Biochemist: The target is a bacterial DNA polymerase LigD domain protein, possibly just one domain: MPLIEIARTKTKDEAMAALDTWRERYPAAADRLQPADVLVDGMRGPSSIWYRIRINLQHVPPDQRPRRRN

The starting binder is a nanobody, numbered sequentially along its chain: EVQLVESGGGLVEAGGSLRLSCVASGLEFKYSDMAWFRQVPGQEREFVSHITYKRDKTYYADSVKGRFTISRDNAKNAMYLQMNELKPDDTAVYYCAAVEYAGRPSYRPSFYQFWGQGTQVTVSS

Predicted complex (target, then binder):
């Protein structure tokens, strides 16, 4: 599965803001996503809770996928 | 368990108004997009309106633009549809729908994760 991670943040609001910014930056890719392609996780670390967002690019044509250095 | 419960349907004369409500539980309402669909017996569900979780951006089917207004109240876990200048063609069962984290609408019912039971709206001439 072509998963990318787009955010690691201390709060969920920050993670969701990052998702929103990512969609604005890559509108063609964002328009191809199905709801299940957006993975929003609450994570429990040794000393704090944090949030991760990953995107499954399976429905995004390779030429519309974000480059890693973005 | 996610539940969406519609209310506010009824019988109204053409030109009249109704306000539909949808109360949600069991989902993260503030990060969920909400939508209204409608269905006439024997037809597929038809997109009516969508409101995003971010900035409350709103979208409407052409047939209802200017007459219907979608809104939400995150404190009450509620979404609303104000329906003005109602026409007989607006007669249908109206469904509340939700999808988490979407940020965009779709006219396709399969895009939405959760559905209410529907409320009947009947507009007489």
């Amino acid at each position: 599965m072509p998963l990318i991670e787009i955010a690691r943040t201390k709060t969920k609001d920050e993670a969701m803001a990052a998702l929103d910014t990512w969609r604005e930056r890559y509108p063609a890719a964002a328009d191809r996503l199905q709801p299940a392609d957006v993975l929003v996780d609450g994570m429990r670390g040794p000393s704090s809770i944090w949030y991760r967002i990953r995107i499954n690019l399976q429905h995004v044509p390779p030429d519309q996928r974000p480059r890693r250095r973005n | 368990e996610v539940q969406l419960v519609e209310s506010g349907g009824g019988l109204v004369e053409a030109g009249g108004s109704l306000r539909l409500s949808c109360v949600a539980s069991g989902l993260e309402f503030k990060y969920s997009d909400m939508a209204w669909f409608r269905q006439v017996p024997g037809q597929e569900r038809e997109f009516v309106s969508h409101i995003t979780y971010k900035r409350d951006k709103t979208y409407y089917a052409d047939s209802v633009k200017g007459r219907f207004t979608i809104s939400r109240d995150n404190a009450k876990n509620a979404m609303y549809l104000q329906m003005n200048e109602l026409k007989p063609d607006d007669t249908a069962v109206y469904y509340c729908a939700a999808v988490e984290y979407a940020g965009r609408p779709s006219y396709r019912p399969s895009f939405y994760q959760f559905w209410g039971q529907g409320t009947q709206v009947t507009v007489s001439s």

Where does it sit?

Structural biologist: On the target's helical residues K12, D13, M16, L19, D20, R23, E24, D31 and P35, loop residues L33 and Q34, and strand residues V38 and V40. All structures and binding effects here are computed estimates, untested by experiment. Edited positions are the binder's; the residues they touch are the target's.

Biochemist: The first step combines Y to R at position 31 in CDR1 with Y to V at 101 and F to A at 111 in CDR3. Y31 hydrogen-bonds to D13 and packs against K12 and M16. Y101 hydrogen-bonds to K12, contacts M16 and V40, and bonds to R23 through its backbone. F111 rests on P35. Good idea or bad?

Structural biologist: Bad; predicted binding drops sharply, and no reliable complex emerges. Losing three aromatic rings probably strips much of the packing, though no single edit can be blamed.

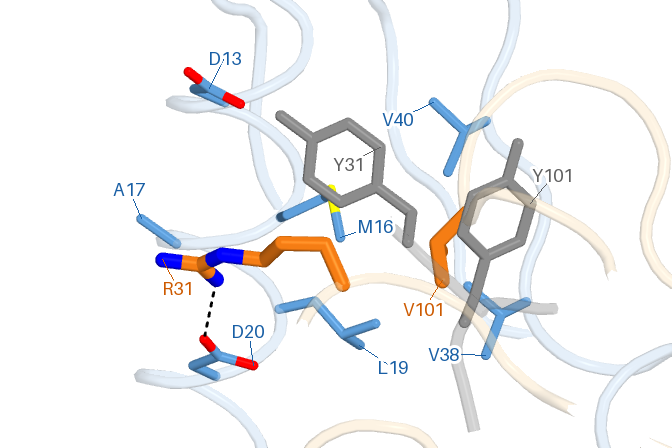
Y to V at 101 and Y to R at 31 near target D13, M16 and V40, with old side chains gray, new ones orange and target residues blue. In every panel, a dashed line is a polar contact in that particular model; a bond that most other predictions lack is treated as absent in the text.

Biochemist: With only Y to L at position 101, replacing the ring against M16 and V40, is the binder stronger or weaker?

Structural biologist: Much weaker in the prediction, with no dependable pose. Leucine is hydrophobic, but presumably misses tyrosine's reach and hydroxyl.

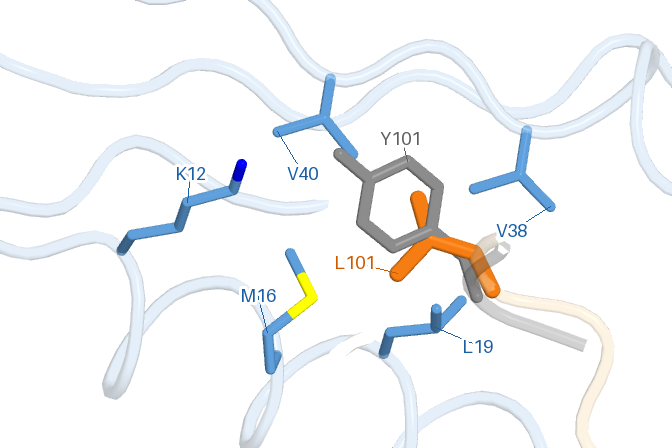
Y to L at 101, near target K12, M16 and V40.

Biochemist: Does F to L at position 111, the contact with P35, leave affinity intact?

Structural biologist: No, predicted affinity drops. Leucine still meets P35, while binder Y31 loses its packing against K12. A flat ring probably covers proline better.

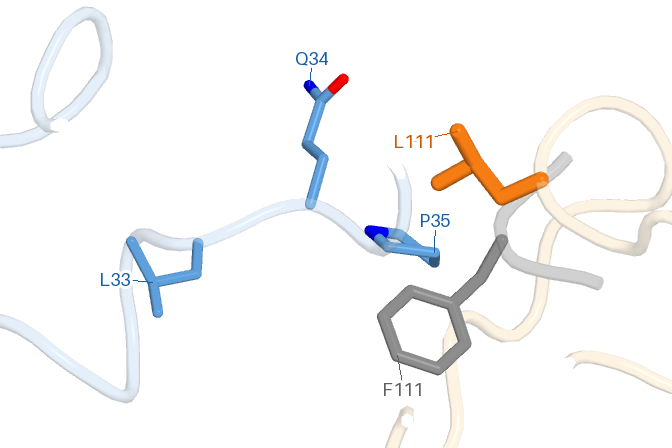
F to L at 111, beside target P35.

Biochemist: E28 in CDR1 lies against K12 and forms a salt bridge with it. Does E to H at position 28 strengthen binding?

Structural biologist: No, modelled binding gets far weaker, and the binder's placement becomes uncertain. Histidine lacks the negative charge that likely holds the lysine.

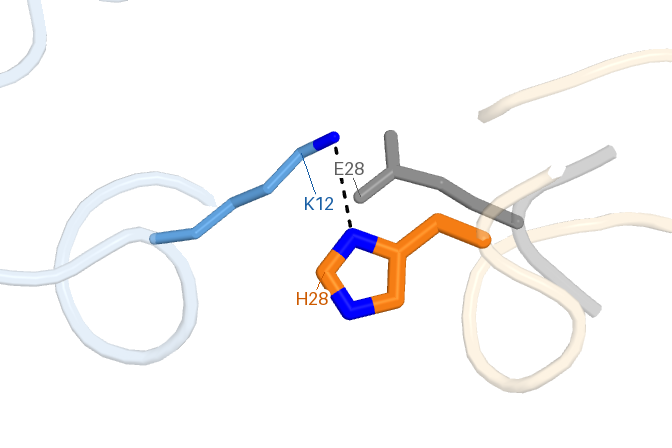
E to H at 28, beside target K12.

Biochemist: V99 in CDR3 also leans on P35. Is V to I at position 99 bad news?

Structural biologist: Yes, predicted binding suffers badly. There may be no room for another carbon, but without a trustworthy pose that is a guess.

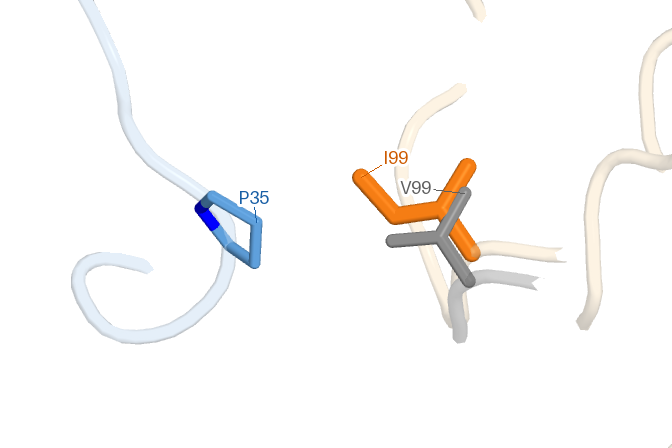
V to I at 99, beside target P35.

Biochemist: Back to the phenylalanine on P35: F to D at position 111, good idea or bad?

Structural biologist: Bad; computed binding falls steeply. Aspartate still touches P35, but binder Y31 and Y53 lose their packing against K12 and D20, respectively. A small, charged group probably makes a poor cover for proline.

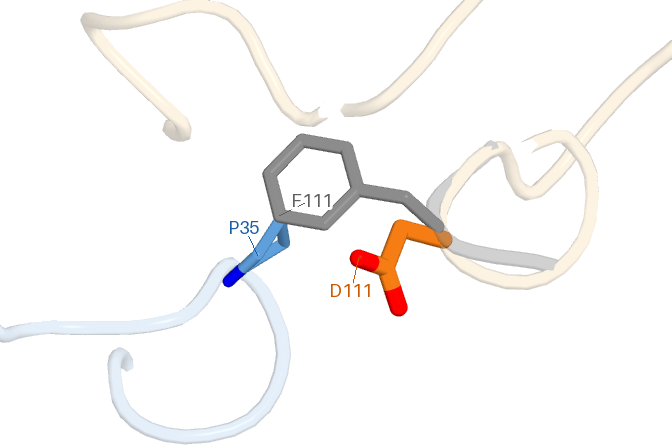
F to D at 111 near target P35, with the old binder laid onto the new pose.

Biochemist: And F to H at position 111, putting a different ring by P35: stronger or weaker?

Structural biologist: Far weaker, by prediction. Histidine only grazes P35, suggesting that the ring must also be large and hydrophobic.

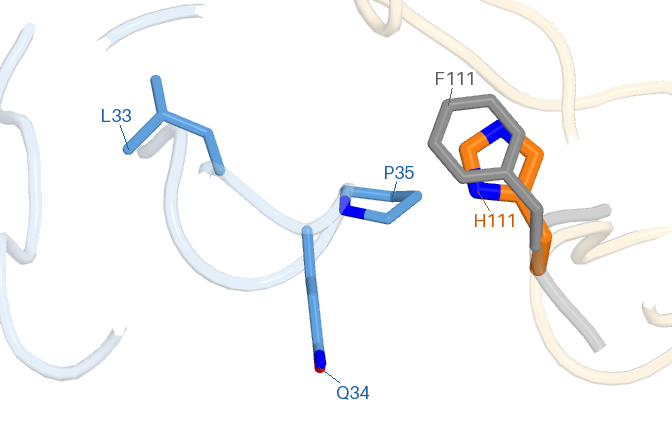
F to H at 111, near target Q34 and P35.

Biochemist: Y101 hydrogen-bonds to K12. Does Y to E at position 101 leave affinity intact?

Structural biologist: No, expected affinity plunges, and no convincing pose remains. Glutamate could pair with lysine in principle, but likely suits hydrophobic M16 and V40 poorly.

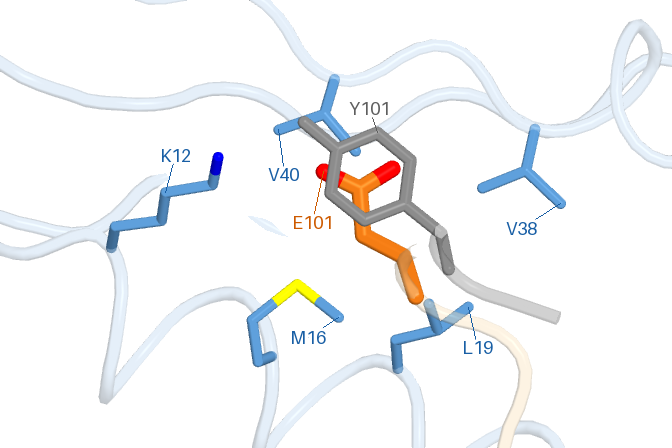
Y to E at 101, near target K12, M16 and V40.

Biochemist: Does Y to K at position 101, at that same patch, strengthen binding?

Structural biologist: No, it is predicted to weaken greatly. Lysine lies along M16, V38 and V40 and keeps the backbone bond to R23, but loses the hydrogen bond to K12. Its positive charge may also repel K12.

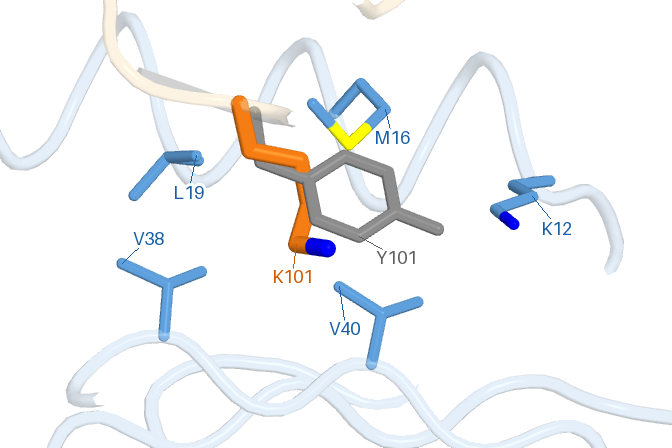
Y to K at 101, near target K12, M16, V38 and V40.

Biochemist: The next step makes three CDR3 edits: G to N at position 103, R to K at 104 and F to W at 111. G103 skims R23, R104 packs against D31 and hydrogen-bonds to the D31 and L33 backbones, and F111 covers P35. Bad news?

Structural biologist: No, good news: predicted binding rises, and this becomes the working design. N103 still only brushes R23. K104 keeps the D31 backbone bond, loses the L33 one and forms a salt bridge with D31. W111 covers both Q34 and P35. Elsewhere, binder Y31 gains packing against D13, Y53 loses it against D20, and A102 loses its backbone bond to R23. The salt bridge and broader ring may both help, but their effects can't be separated.

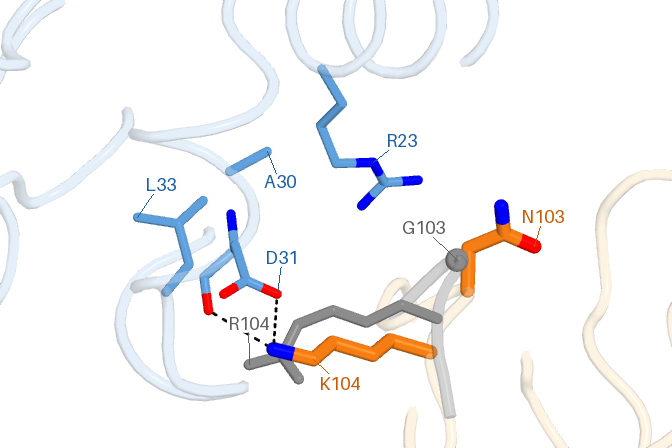
R to K at 104 and G to N at 103, near target R23, D31 and L33.

Biochemist: K54 in CDR2 packs against D20 and makes salt bridges to D20 and E24. K to H at position 54: good idea or bad?

Structural biologist: Good; modelled affinity rises, and the edit carries forward. Histidine hydrogen-bonds to both acids and still lies against D20. Binder R55 gains a salt bridge to E24, and Y53 regains its D20 packing, so the benefit may come partly from these neighbors.

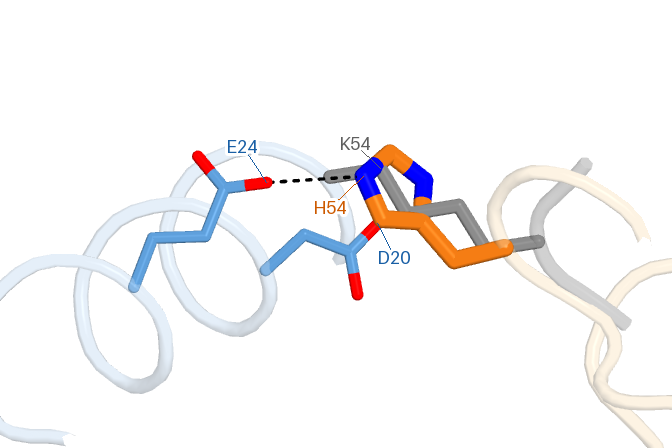
K to H at 54, beside target D20 and E24.

Biochemist: With E to D at position 28, shortening the acid paired with K12, is the binder stronger or weaker?

Structural biologist: Stronger in the prediction, so D28 joins the working design. The salt bridge survives, though the packing against K12 goes. A less flexible side chain may be easier to hold in place; the contacts alone don't explain the gain.

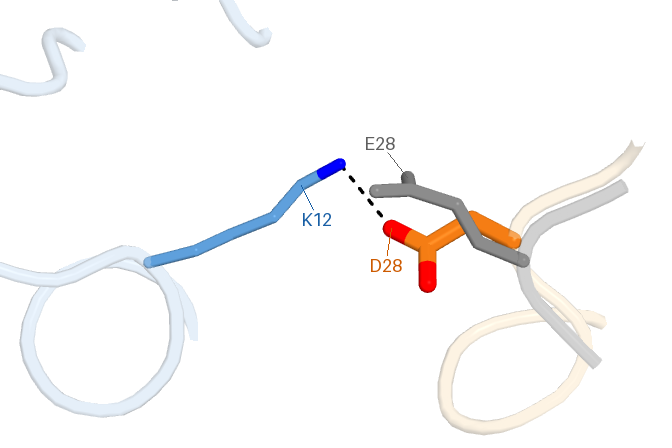
E to D at 28, beside target K12.

Biochemist: A102 in CDR3 now hardly reaches R23. Does A to I at position 102 leave affinity intact?

Structural biologist: Yes, predicted affinity is about the same, and the working design keeps alanine. Isoleucine nestles against L33, Q34 and P35, so added contact doesn't necessarily pay.

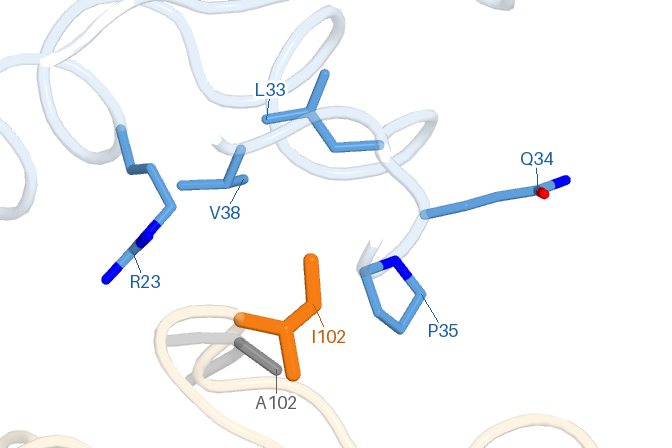
A to I at 102, near target R23, L33, Q34 and P35.

Biochemist: Does D to W at position 28, replacing the salt-bridge partner of K12, strengthen binding?

Structural biologist: No, computed binding gets weaker. Tryptophan packs against target K12, V40 and Y51, but that apparently can't make up for the missing charge pair.

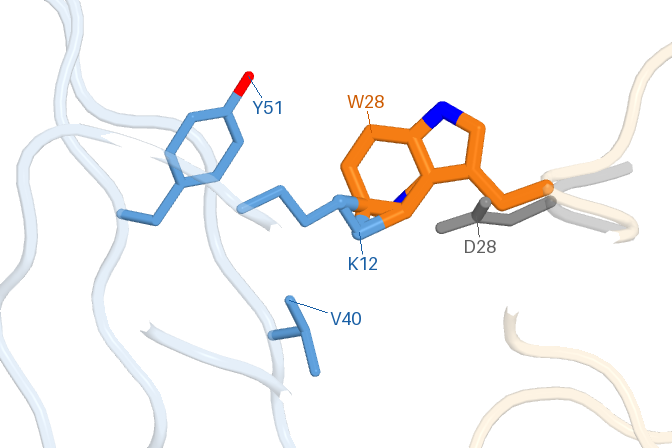
D to W at 28, near target K12, V40 and Y51.

Biochemist: In the working design, Y101 packs against K12 as well as keeping its earlier contacts. Is Y to L at position 101 bad news here?

Structural biologist: Yes, predicted binding suffers heavily. Leucine retains M16, V40 and the backbone bond to R23, but loses K12 entirely, and binder Y53 slips off M16. Tyrosine seems valuable because it spans both the hydrophobic patch and the lysine.

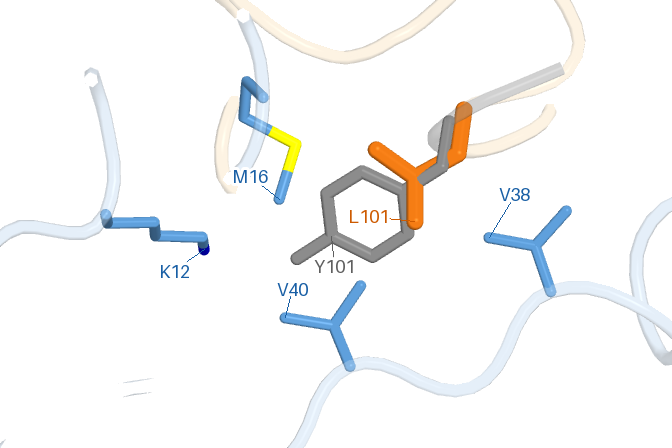
Y to L at 101, near target K12, M16, V38 and V40.

Biochemist: K104 engages both the side chain and backbone of D31. K to I at position 104: good idea or bad?

Structural biologist: Bad; modelled binding drops a long way. Isoleucine scarcely contacts target A30 and D31, although binder D28 gains packing against K12. This spot likely needs a long, positive hydrogen-bond donor.

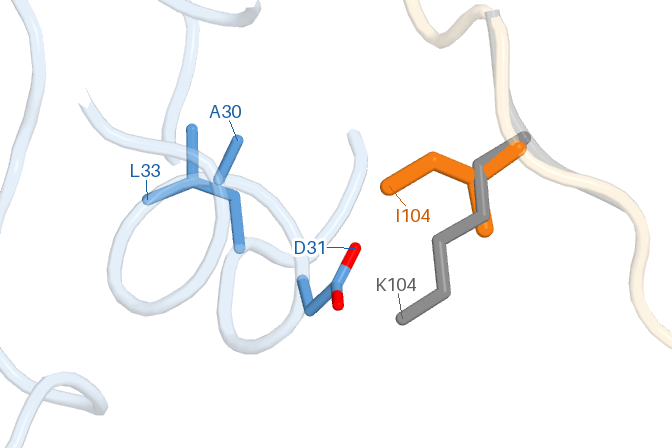
K to I at 104, near target A30, D31 and L33.

Biochemist: Which design comes out best overall?

Structural biologist: The one carrying D28, H54, N103, K104 and W111, with a confidently modelled interface and far better predicted binding than the start: EVQLVESGGGLVEAGGSLRLSCVASGLDFKYSDMAWFRQVPGQEREFVSHITYHRDKTYYADSVKGRFTISRDNAKNAMYLQMNELKPDDTAVYYCAAVEYANKPSYRPSWYQFWGQGTQVTVSS

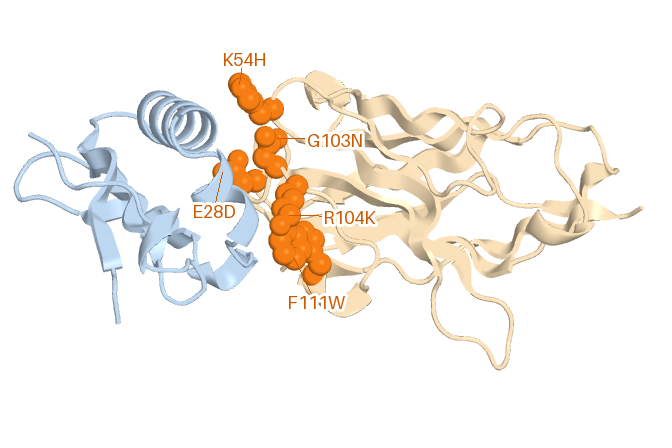
The whole final complex, target pale blue and binder pale orange, with side chains that differ from the start as orange spheres.

Biochemist: So what does this target want from a binder?

Structural biologist: The predictions favor an aromatic center ringed by complementary polar groups. Binder Y31, Y53 and Y101 gather around target M16 and hydrogen-bond to D13, to D20 and R23, and to K12, respectively. Target P35 suits valine at 99 and a large hydrophobic ring at 111.

Around them, the favored pairings are a short acid at 28 for target K12, histidine at 54 for D20 and E24, and lysine at 104 for D31. Binder K30 and R55 add salt bridges to D13 and E24, though neither is varied here.

The predictions argue against replacing Y101, enlarging V99, putting smaller or polar side chains at 111, or giving up the charges at 28 and 104, even for extra packing.